Mutations in an antibody Fv designed against Oceanospirillaceae glutathione peroxidase

Target glutathione peroxidase: MSDKPELPNQLSVNPKSKFYAEEYFEHEIGIRLNGKERNDVEEYCISEGWVKISSPVAKDRFGRPMLVKLKGTVEAYYK

Starting Fv, numbered sequentially along each chain: VH: EVQLVESGGGLVKPGGSLKLSCAASGFSFGFNYMSWVRQTPEKRLEWVAMINLDGSFSYYPDSVKGRFTISRDNAKNTLYLQMSSLRSEDTAMYYCARQRGTTYIDYWGQGTLVTVSA VL: DIQMTQSPASQSASLGESVTITCLASQTISNEVAWYQQKPGKSPQLLIYAADKLADGVPSRFSGSGSGTKFSFKISSLQAEDFVSYYCQQYLSAYWTFGGGTKLEIK

Folding the sequences together gives this model.
């Protein structure tokens, strides 16, 4: 039986972020914003109440999607 | 243990279509950007597609744009590559690849061979 | 597009020697370069990321360096399993490009 570490207050999929931690991504994670499941969360922060998602239209000069912040009540959990 | 297992390769005639699948396990599939990279008979590595977490964005080089479509089904932990209007230069081993964010590849599948020949 | 010109295409060396492989980028990159090893009949495997950082489990005889347009990959004290192929990759752009590869052969 593998142990699942308690999900942190803030987590990012970006390895350049100080909030990236590979061990959390060994298990299926779910994110809700204002009670609604999201499948597009690239970073969340529970205490500050936001998620970051890719912009559907904006990209930087290197073709990478720009991130937008959505505020609300954040829940993070293992599925 | 991370696993990426590609399937769906085979022999197809020019102008034909083929759909590749990649079954993923051992990690949080929906929190990884994914890509397809091919290796030609001359052993050159060529990136052919990239997809974000929920599939709302996809990226292609000009060589396959309009002919290939990357997609994912996060409920099934499966990545896909729909190929159409295939050409002989598309002959390659096709690898499913897991990315760290929008950066480098940290895990490659075993590959599936696509041969386009008259 | 950012072109990666990898050299040499092939290199002979003996056990215990050191070799250096180079990739030249067509435009300036900070550190967004990765190096992959590919054994015959196998898929590539990550060795180096961010130009100079070793991936988990990679032996310390592998190293990377560089910035700007010139990136180097070095193997110190070559072992038998190291005589395989190596590729660089830039990931500064979402439109990735790879070097042409280097096949390392035992003398």
């Amino acid at each position: 039986m593998s142990d699942k570490p308690e999900l942190p207050n803030q987590l990012s999929v970006n390895p350049k972020s100080k909030f990236y931690a590979e061990e959390y991504f060994e298990h299926e994670i779910g994110i809700r914003l204002n009670g609604k499941e999201r499948n597009d969360v690239e970073e969340y922060c529970i205490s500050e109440g936001w998620v970051k998602i890719s912009s559907p239209v904006a990209k930087d000069r290197f073709g990478r999607p720009m991130l937008v912040k959505l505020k609300g009540t954040v829940e993070a959990y293992y599925k | 243990e991370v696993q990426l297992v590609e399937s769906g390769g085979g022999l197809v005639k020019p102008g034909g279509s083929l759909k590749l699948s990649c079954a993923a396990s051992g990690f949080s599939f929906g929190f990884n950007y994914m890509s397809w990279v091919r290796q030609t008979p001359e052993k050159r590595l060529e990136w052919v597609a990239m997809i974000n977490l929920d599939g709302s964005f996809s990226y292609y080089p000009d060589s396959v744009k309009g002919r290939f479509t990357i997609s994912r089904d996060n409920a099934k932990n499966t990545l896909y590559l729909q190929m159409s209007s295939l050409r002989s230069e598309d002959t390659a081993m096709y690898y499913c690849a897991r990315q760290r964010g929008t950066t480098y590849i940290d895990y490659w599948g075993q590959g599936t061979l696509v041969t386009v020949s008259a | 597009d950012i072109q990666m010109t990898q050299s040499p295409a092939s290199q002979s060396a003996s056990l215990g020697e050191s070799v250096t492989i180079t990739c030249l980028a067509s435009q300036t990159i900070s550190n967004e370069v990765a190096w992959y090893q590919q054994k015959p009949g196998k898929s590539p495997q990550l060795l180096i990321y961010a130009a100079d950082k070793l991936a988990d489990g990679v032996p310390s005889r592998f190293s990377g360096s560089g910035s700007g347009t010139k990136f180097s990959f070095k193997i110190s004290s070559l072992q038998a399993e190291d005589f395989v192929s190596y590729y660089c990759q830039q990931y500064l752009s979402a439109y990735w490009t790879f070097g042409g590869g280097t096949k390392l052969e035992i003398k």

All structures and binding effects were computed rather than measured, and may be mistaken.

(1) Heavy-chain serine 28 to proline, tyrosine 33 to leucine, leucine 53 to tyrosine and arginine 100 to tyrosine gave a far poorer predicted binder. The candidate could not be placed reliably, so no single mutation could be blamed. In the parent sequence, Ser28 had hydrogen-bonded to the backbone of target Phe25 and His27, Tyr33 to target Glu42 and Ser54, and Arg100 had formed a salt bridge with target Glu22.

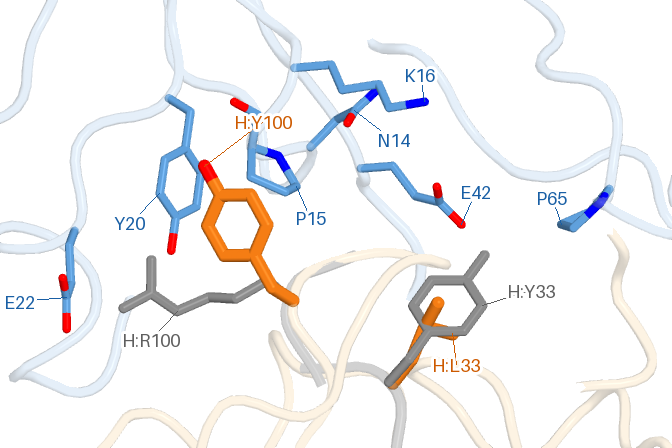
Heavy-chain arginine 100 to tyrosine and tyrosine 33 to leucine, overlaid on the parent pose near target Tyr20, Glu22 and Glu42, with old side chains gray, new ones orange and target residues blue. In every panel, a dashed line is a polar contact in that particular model; the text counts only contacts that most of the models share.

(2) Light-chain glutamate 32 to asparagine and tyrosine 95 to phenylalanine were predicted to be tolerated. In CDR-L1, a hydrogen bond to target Lys16 replaced the salt bridge, suggesting that a neutral polar partner could suffice. Position 95 made no stable contact in either form.

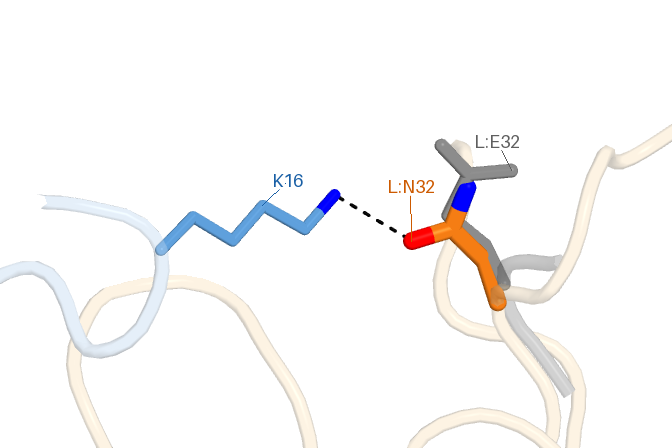
Light-chain glutamate 32 to asparagine beside target Lys16.

(3) With heavy-chain tyrosine 33 to serine and light-chain tyrosine 95 to phenylalanine, predicted affinity was far lower. Ser33 lost the tyrosine's packing against target Glu42 and its hydrogen bonds to Glu42 and Ser54. Since Phe95 had been tolerated, the likely cause was that serine was too short to reach these strand residues.

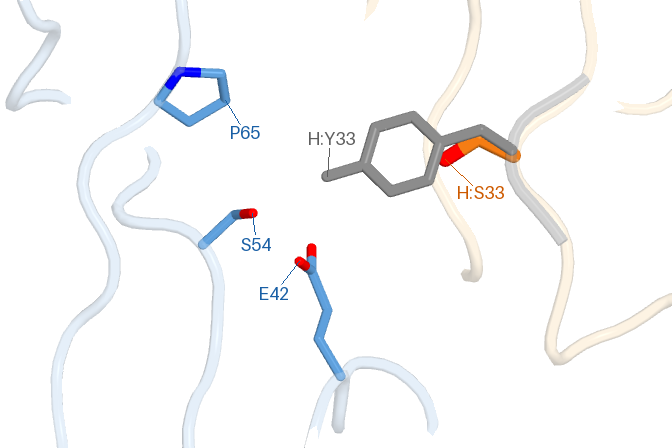
Heavy-chain tyrosine 33 to serine near target Glu42 and Ser54.

(4) Heavy-chain serine 28 to glutamine with light-chain leucine 92 to tyrosine was expected to reduce affinity. Gln28 lay against target Phe25, His27 and Glu28 but lost the serine's backbone-directed hydrogen bonds, a plausible but unisolated cost. Tyr92 stayed against target Phe62 and added a backbone hydrogen bond to Arg64.

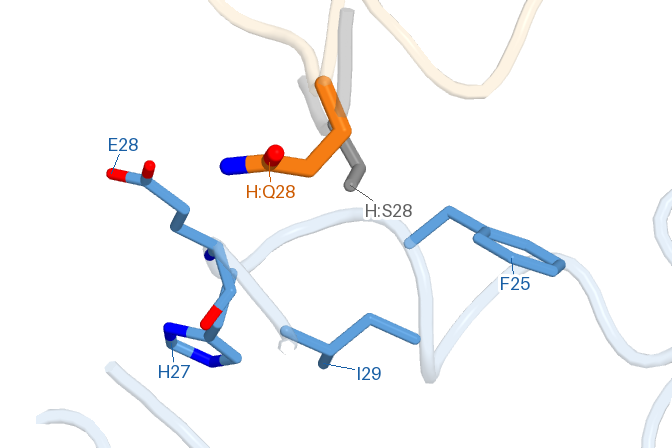
Heavy-chain serine 28 to glutamine beside target Phe25, His27 and Glu28.

(5) Heavy-chain tyrosine 33 to lysine, leucine 53 to tyrosine, tyrosine 59 to leucine and threonine 103 to valine were together predicted to be highly damaging. No dependable binding orientation emerged. Loss of Tyr33 was again a suspect, although Leu53 had also touched target Glu42 and Tyr59 had rested against target Lys59.

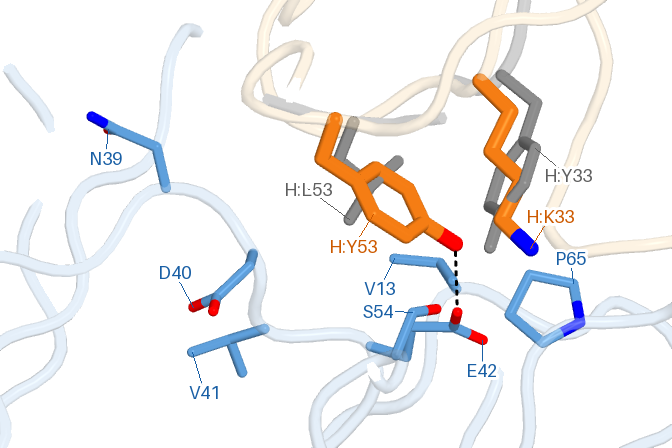
Heavy-chain leucine 53 to tyrosine and tyrosine 33 to lysine near target Asp40, Glu42 and Ser54.

(6) Heavy-chain glycine 101 to serine gave a better predicted binder. The CDR-H3 glycine had only grazed target Val13 and Pro15, whereas serine fitted against Asn14, probably filling a small gap beside this loop. Light-chain Ser93 also gained a hydrogen bond to the target Phe62 backbone. This candidate became the parent sequence.

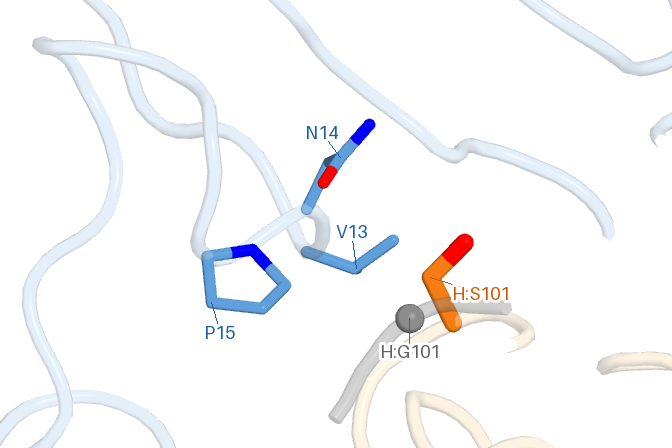
Heavy-chain glycine 101 to serine beside target Val13, Asn14 and Pro15.

(7) Heavy-chain serine 28 to glycine with glycine 30 to serine was predicted to be advantageous. Gly28 gave up the serine's other contacts but, unlike Gln28, kept the backbone hydrogen bond to target Phe25. Ser30 bonded to target Glu28 through both backbone and side chain, and the heavy-chain Phe29 backbone joined in, while heavy-chain Asn77 let go. This rearranged CDR-H1 network may have explained the gain, and both mutations were carried forward.

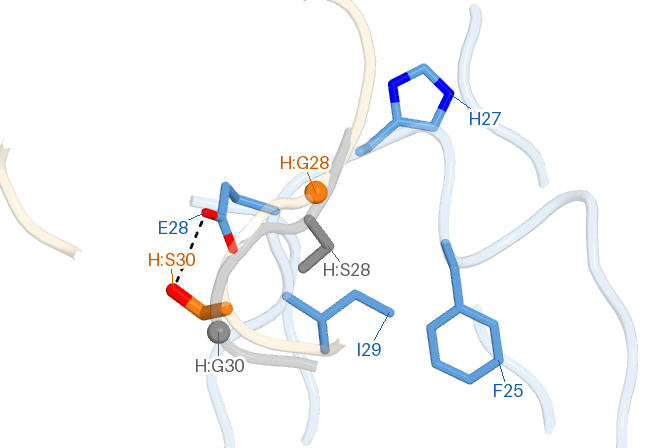
Heavy-chain serine 28 to glycine and glycine 30 to serine near target Phe25 and Glu28.

(8) Heavy-chain phenylalanine 31 to tryptophan and light-chain leucine 92 to isoleucine left predicted affinity about the same. Trp31 kept the hydrophobic contacts with target Val13, Phe25, Ile29 and Ile31, reached Val41, and hydrogen-bonded to the Ile29 backbone, as an indole NH can. Ile92 stayed against target Phe62 and added a backbone hydrogen bond to Arg64. The extra contacts brought no evident benefit, and neither mutation was adopted.

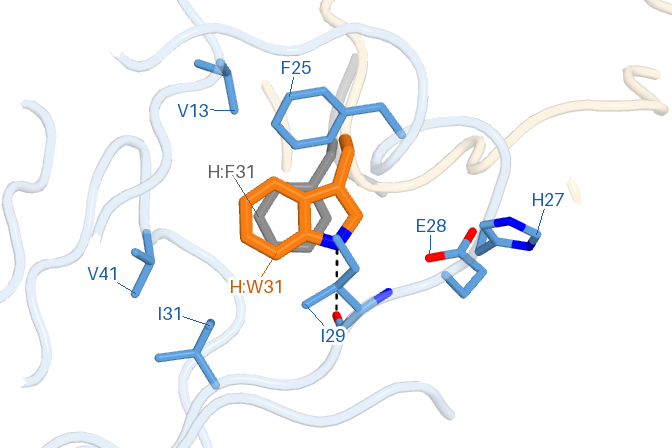
Heavy-chain phenylalanine 31 to tryptophan among target Val13, Phe25, Ile29, Ile31 and Val41.

(9) Heavy-chain phenylalanine 27 to lysine, arginine 100 to tryptophan, threonine 102 to leucine and aspartate 106 to tyrosine were expected to reduce affinity greatly. Lys27 met target Glu26, Leu102 met target Arg64, and Tyr106 removed a like charge near target Glu22. However, Trp100 sacrificed the Glu22 salt bridge despite broader packing, and heavy-chain Phe29 and Ser30 lost their backbone bonds to target Glu28. These polar losses may have outweighed the gains.

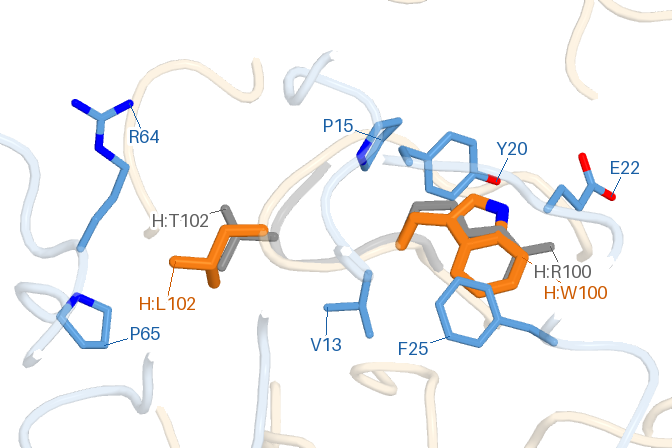
Heavy-chain arginine 100 to tryptophan and threonine 102 to leucine near target Tyr20, Glu22 and Arg64.

(10) Light-chain leucine 92 to isoleucine alone was predicted to be tolerated. Either isomer supplied a nonpolar surface for target Phe62. The backbone bond to target Arg64 reappeared and light-chain Glu32 gained a salt bridge to it, while heavy-chain Arg100 lost packing against target Tyr20. The parent sequence was retained.

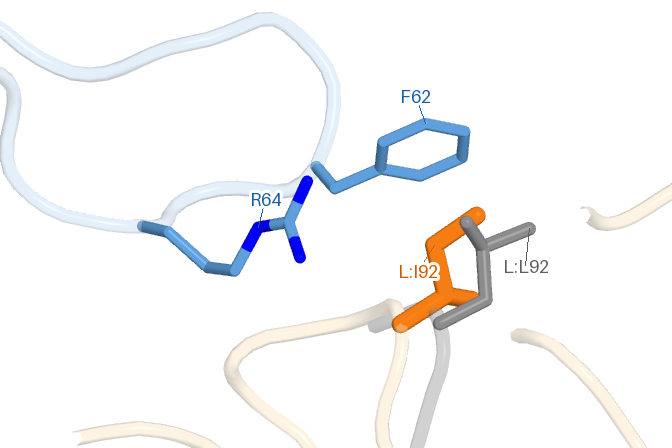
Light-chain leucine 92 to isoleucine beside target Phe62 and Arg64.

(11) Heavy-chain phenylalanine 27 to leucine gave a poorer predicted binder. Both residues merely brushed target Phe25 and Glu26, so contacts did not explain the result. The aromatic ring may have supported the shape of CDR-H1.

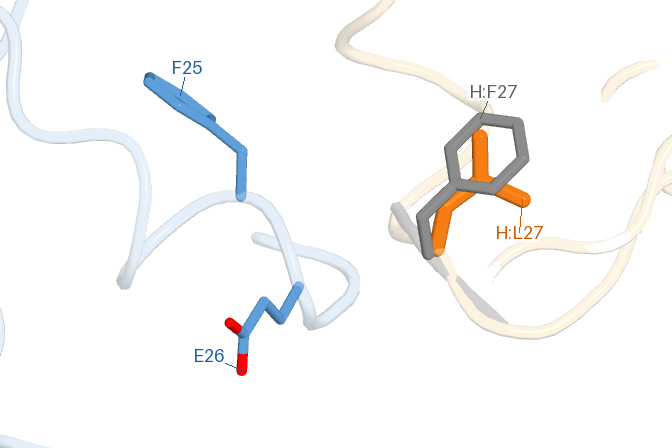
Heavy-chain phenylalanine 27 to leucine near target Phe25 and Glu26.

(12) After heavy-chain phenylalanine 31 to tryptophan and light-chain glutamate 32 to aspartate, predicted affinity was essentially unchanged. Trp31 repeated its earlier contacts. The shorter Asp32 lost packing against target Lys16 but preserved the salt bridge, suggesting some latitude in side-chain length.

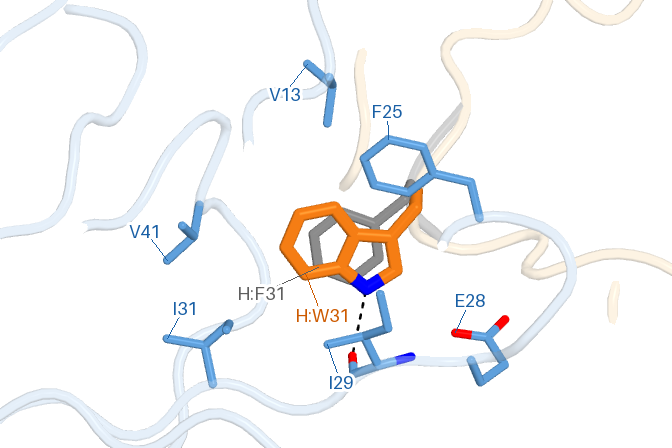
Heavy-chain phenylalanine 31 to tryptophan near target Phe25, Ile29 and Val41.

(13) Heavy-chain phenylalanine 31 to tryptophan with aspartate 54 to methionine was predicted to be damaging. Met54 remained against target Asn39 and Asp40 and removed the like-charge pairing with Asp40. Because Trp31 had appeared in tolerated candidates, methionine was the likelier cause, perhaps being too nonpolar for this loop.

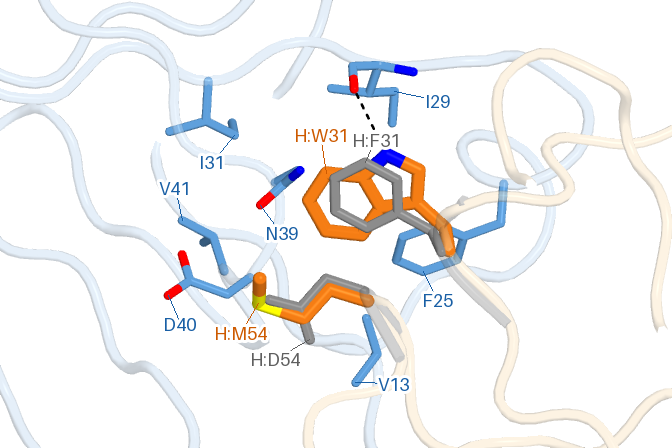
Heavy-chain phenylalanine 31 to tryptophan and aspartate 54 to methionine near target Ile29, Asn39 and Asp40.

(14) Heavy-chain aspartate 54 to asparagine and serine 101 to lysine gave a comparable predicted binder. Asn54 removed the same like charge but stayed polar, hydrogen-bonding to target Asn39. Lys101 lay against target Asn14 and formed a salt bridge with Glu42. These seemingly favorable contacts yielded no net gain, and the parent sequence stood.

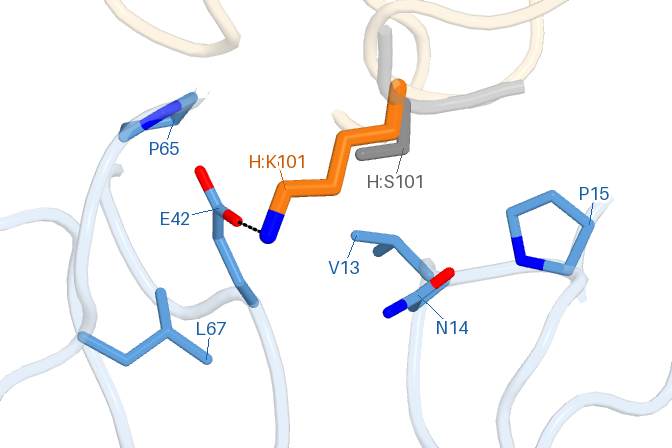
Heavy-chain serine 101 to lysine near target Asn14 and Glu42.

(15) Predicted affinity after heavy-chain phenylalanine 27 to lysine, serine 30 to lysine, leucine 53 to asparagine and aspartate 106 to lysine was far lower. Lys30 and Lys106 formed salt bridges with target Glu37 and Glu22, respectively, and Asn53 traded target Glu42 for the Asn39 backbone. Lys27 shifted toward target His27 and Glu28, and Lys30 approached the like-charged target Lys79. CDR-H1 lost its hydrogen bonds to target Phe25 and Glu28 and its contact with Val13, which probably cost more than the new ion pairs returned.

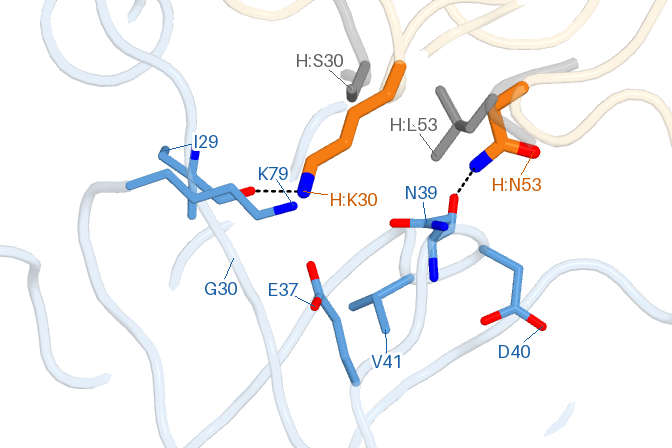
Heavy-chain serine 30 to lysine and leucine 53 to asparagine near target Glu37, Asn39 and Lys79.

(16) Heavy-chain phenylalanine 31 to tryptophan and asparagine 32 to alanine, with light-chain leucine 92 to isoleucine and alanine 94 to isoleucine, were expected to enhance affinity. Trp31 and Ile92 behaved as before, and heavy-chain position 32 had no stable contact in either form. Ile94 kept the backbone bond to target Phe62 and extended its packing from Gly63 to Arg64, while light-chain Ile2 also reached Phe62. Since Trp31 and Ile92 had been neutral together, the gain plausibly involved Ala32, Ile94 or the combination. All four entered the parent sequence.

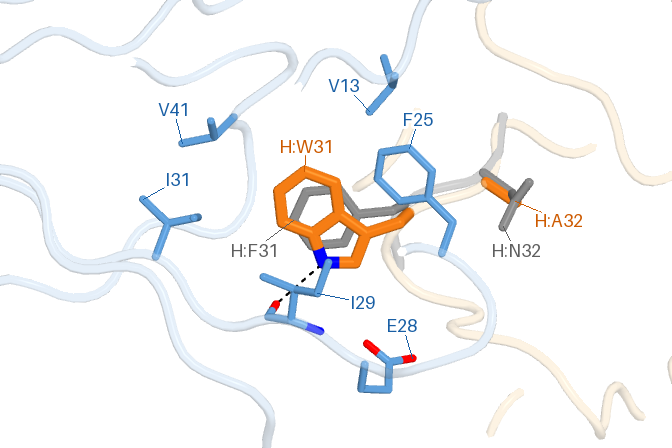
Heavy-chain phenylalanine 31 to tryptophan and asparagine 32 to alanine near target Val13, Phe25 and Ile29.

(17) Light-chain asparagine 31 to aspartate was predicted to be tolerated. Asparagine had made no stable contact, and aspartate only skimmed target Lys16 without forming a salt bridge. The mutation was not kept.

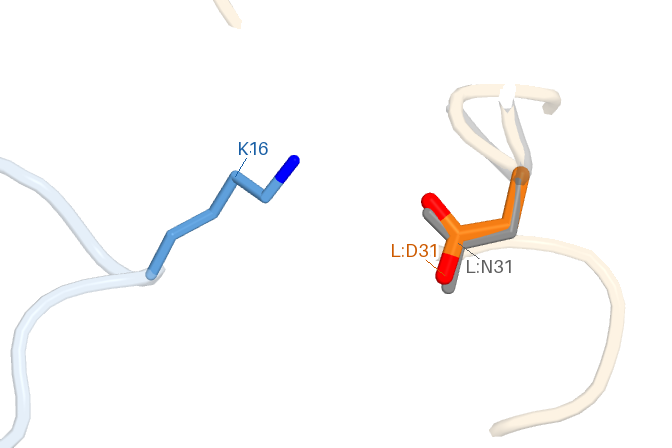
Light-chain asparagine 31 to aspartate near target Lys16.

Candidate 16 was the best overall and a far better predicted binder than the starting Fv, with a confidently modelled interface: VH: EVQLVESGGGLVKPGGSLKLSCAASGFGFSWAYMSWVRQTPEKRLEWVAMINLDGSFSYYPDSVKGRFTISRDNAKNTLYLQMSSLRSEDTAMYYCARQRSTTYIDYWGQGTLVTVSA VL: DIQMTQSPASQSASLGESVTITCLASQTISNEVAWYQQKPGKSPQLLIYAADKLADGVPSRFSGSGSGTKFSFKISSLQAEDFVSYYCQQYISIYWTFGGGTKLEIK

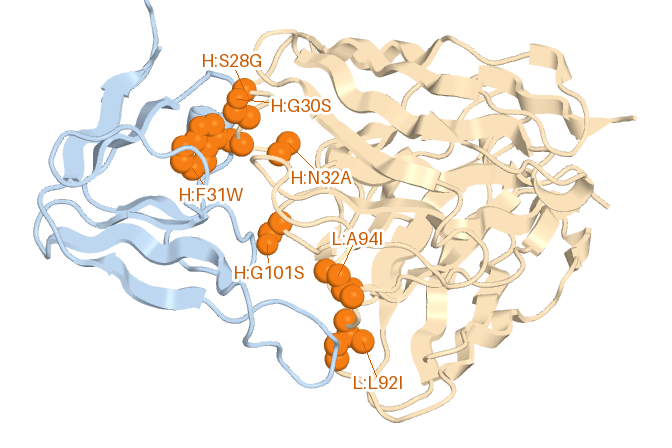
The final complex, with the target pale blue, the binder pale orange and side chains differing from the start as orange spheres.

In the heavy chain, the predictions favored a CDR-H1 with Phe27 retained, a small residue at 28 bonding through its backbone to target Phe25, and Ser30 engaging target Glu28. Position 31 suited a large aromatic against the hydrophobic patch around target Phe25 and Ile29, and position 33 a tyrosine reaching target Glu42. They also favored a small polar residue at 54, serine over glycine at 101, and keeping Arg100 beside target Pro15 and Tyr20, although Arg98 supplied the Glu22 salt bridge in the final model.

In the light chain, they favored an acidic or polar residue at 32 facing target Lys16, and aliphatic residues at 92 and 94 against the target loop from Phe62 to Arg64. They argued against replacing heavy-chain Phe27 or Tyr33, placing methionine at heavy-chain 54, or adding bulk and salt bridges at the expense of the CDR-H1 backbone hydrogen bonds.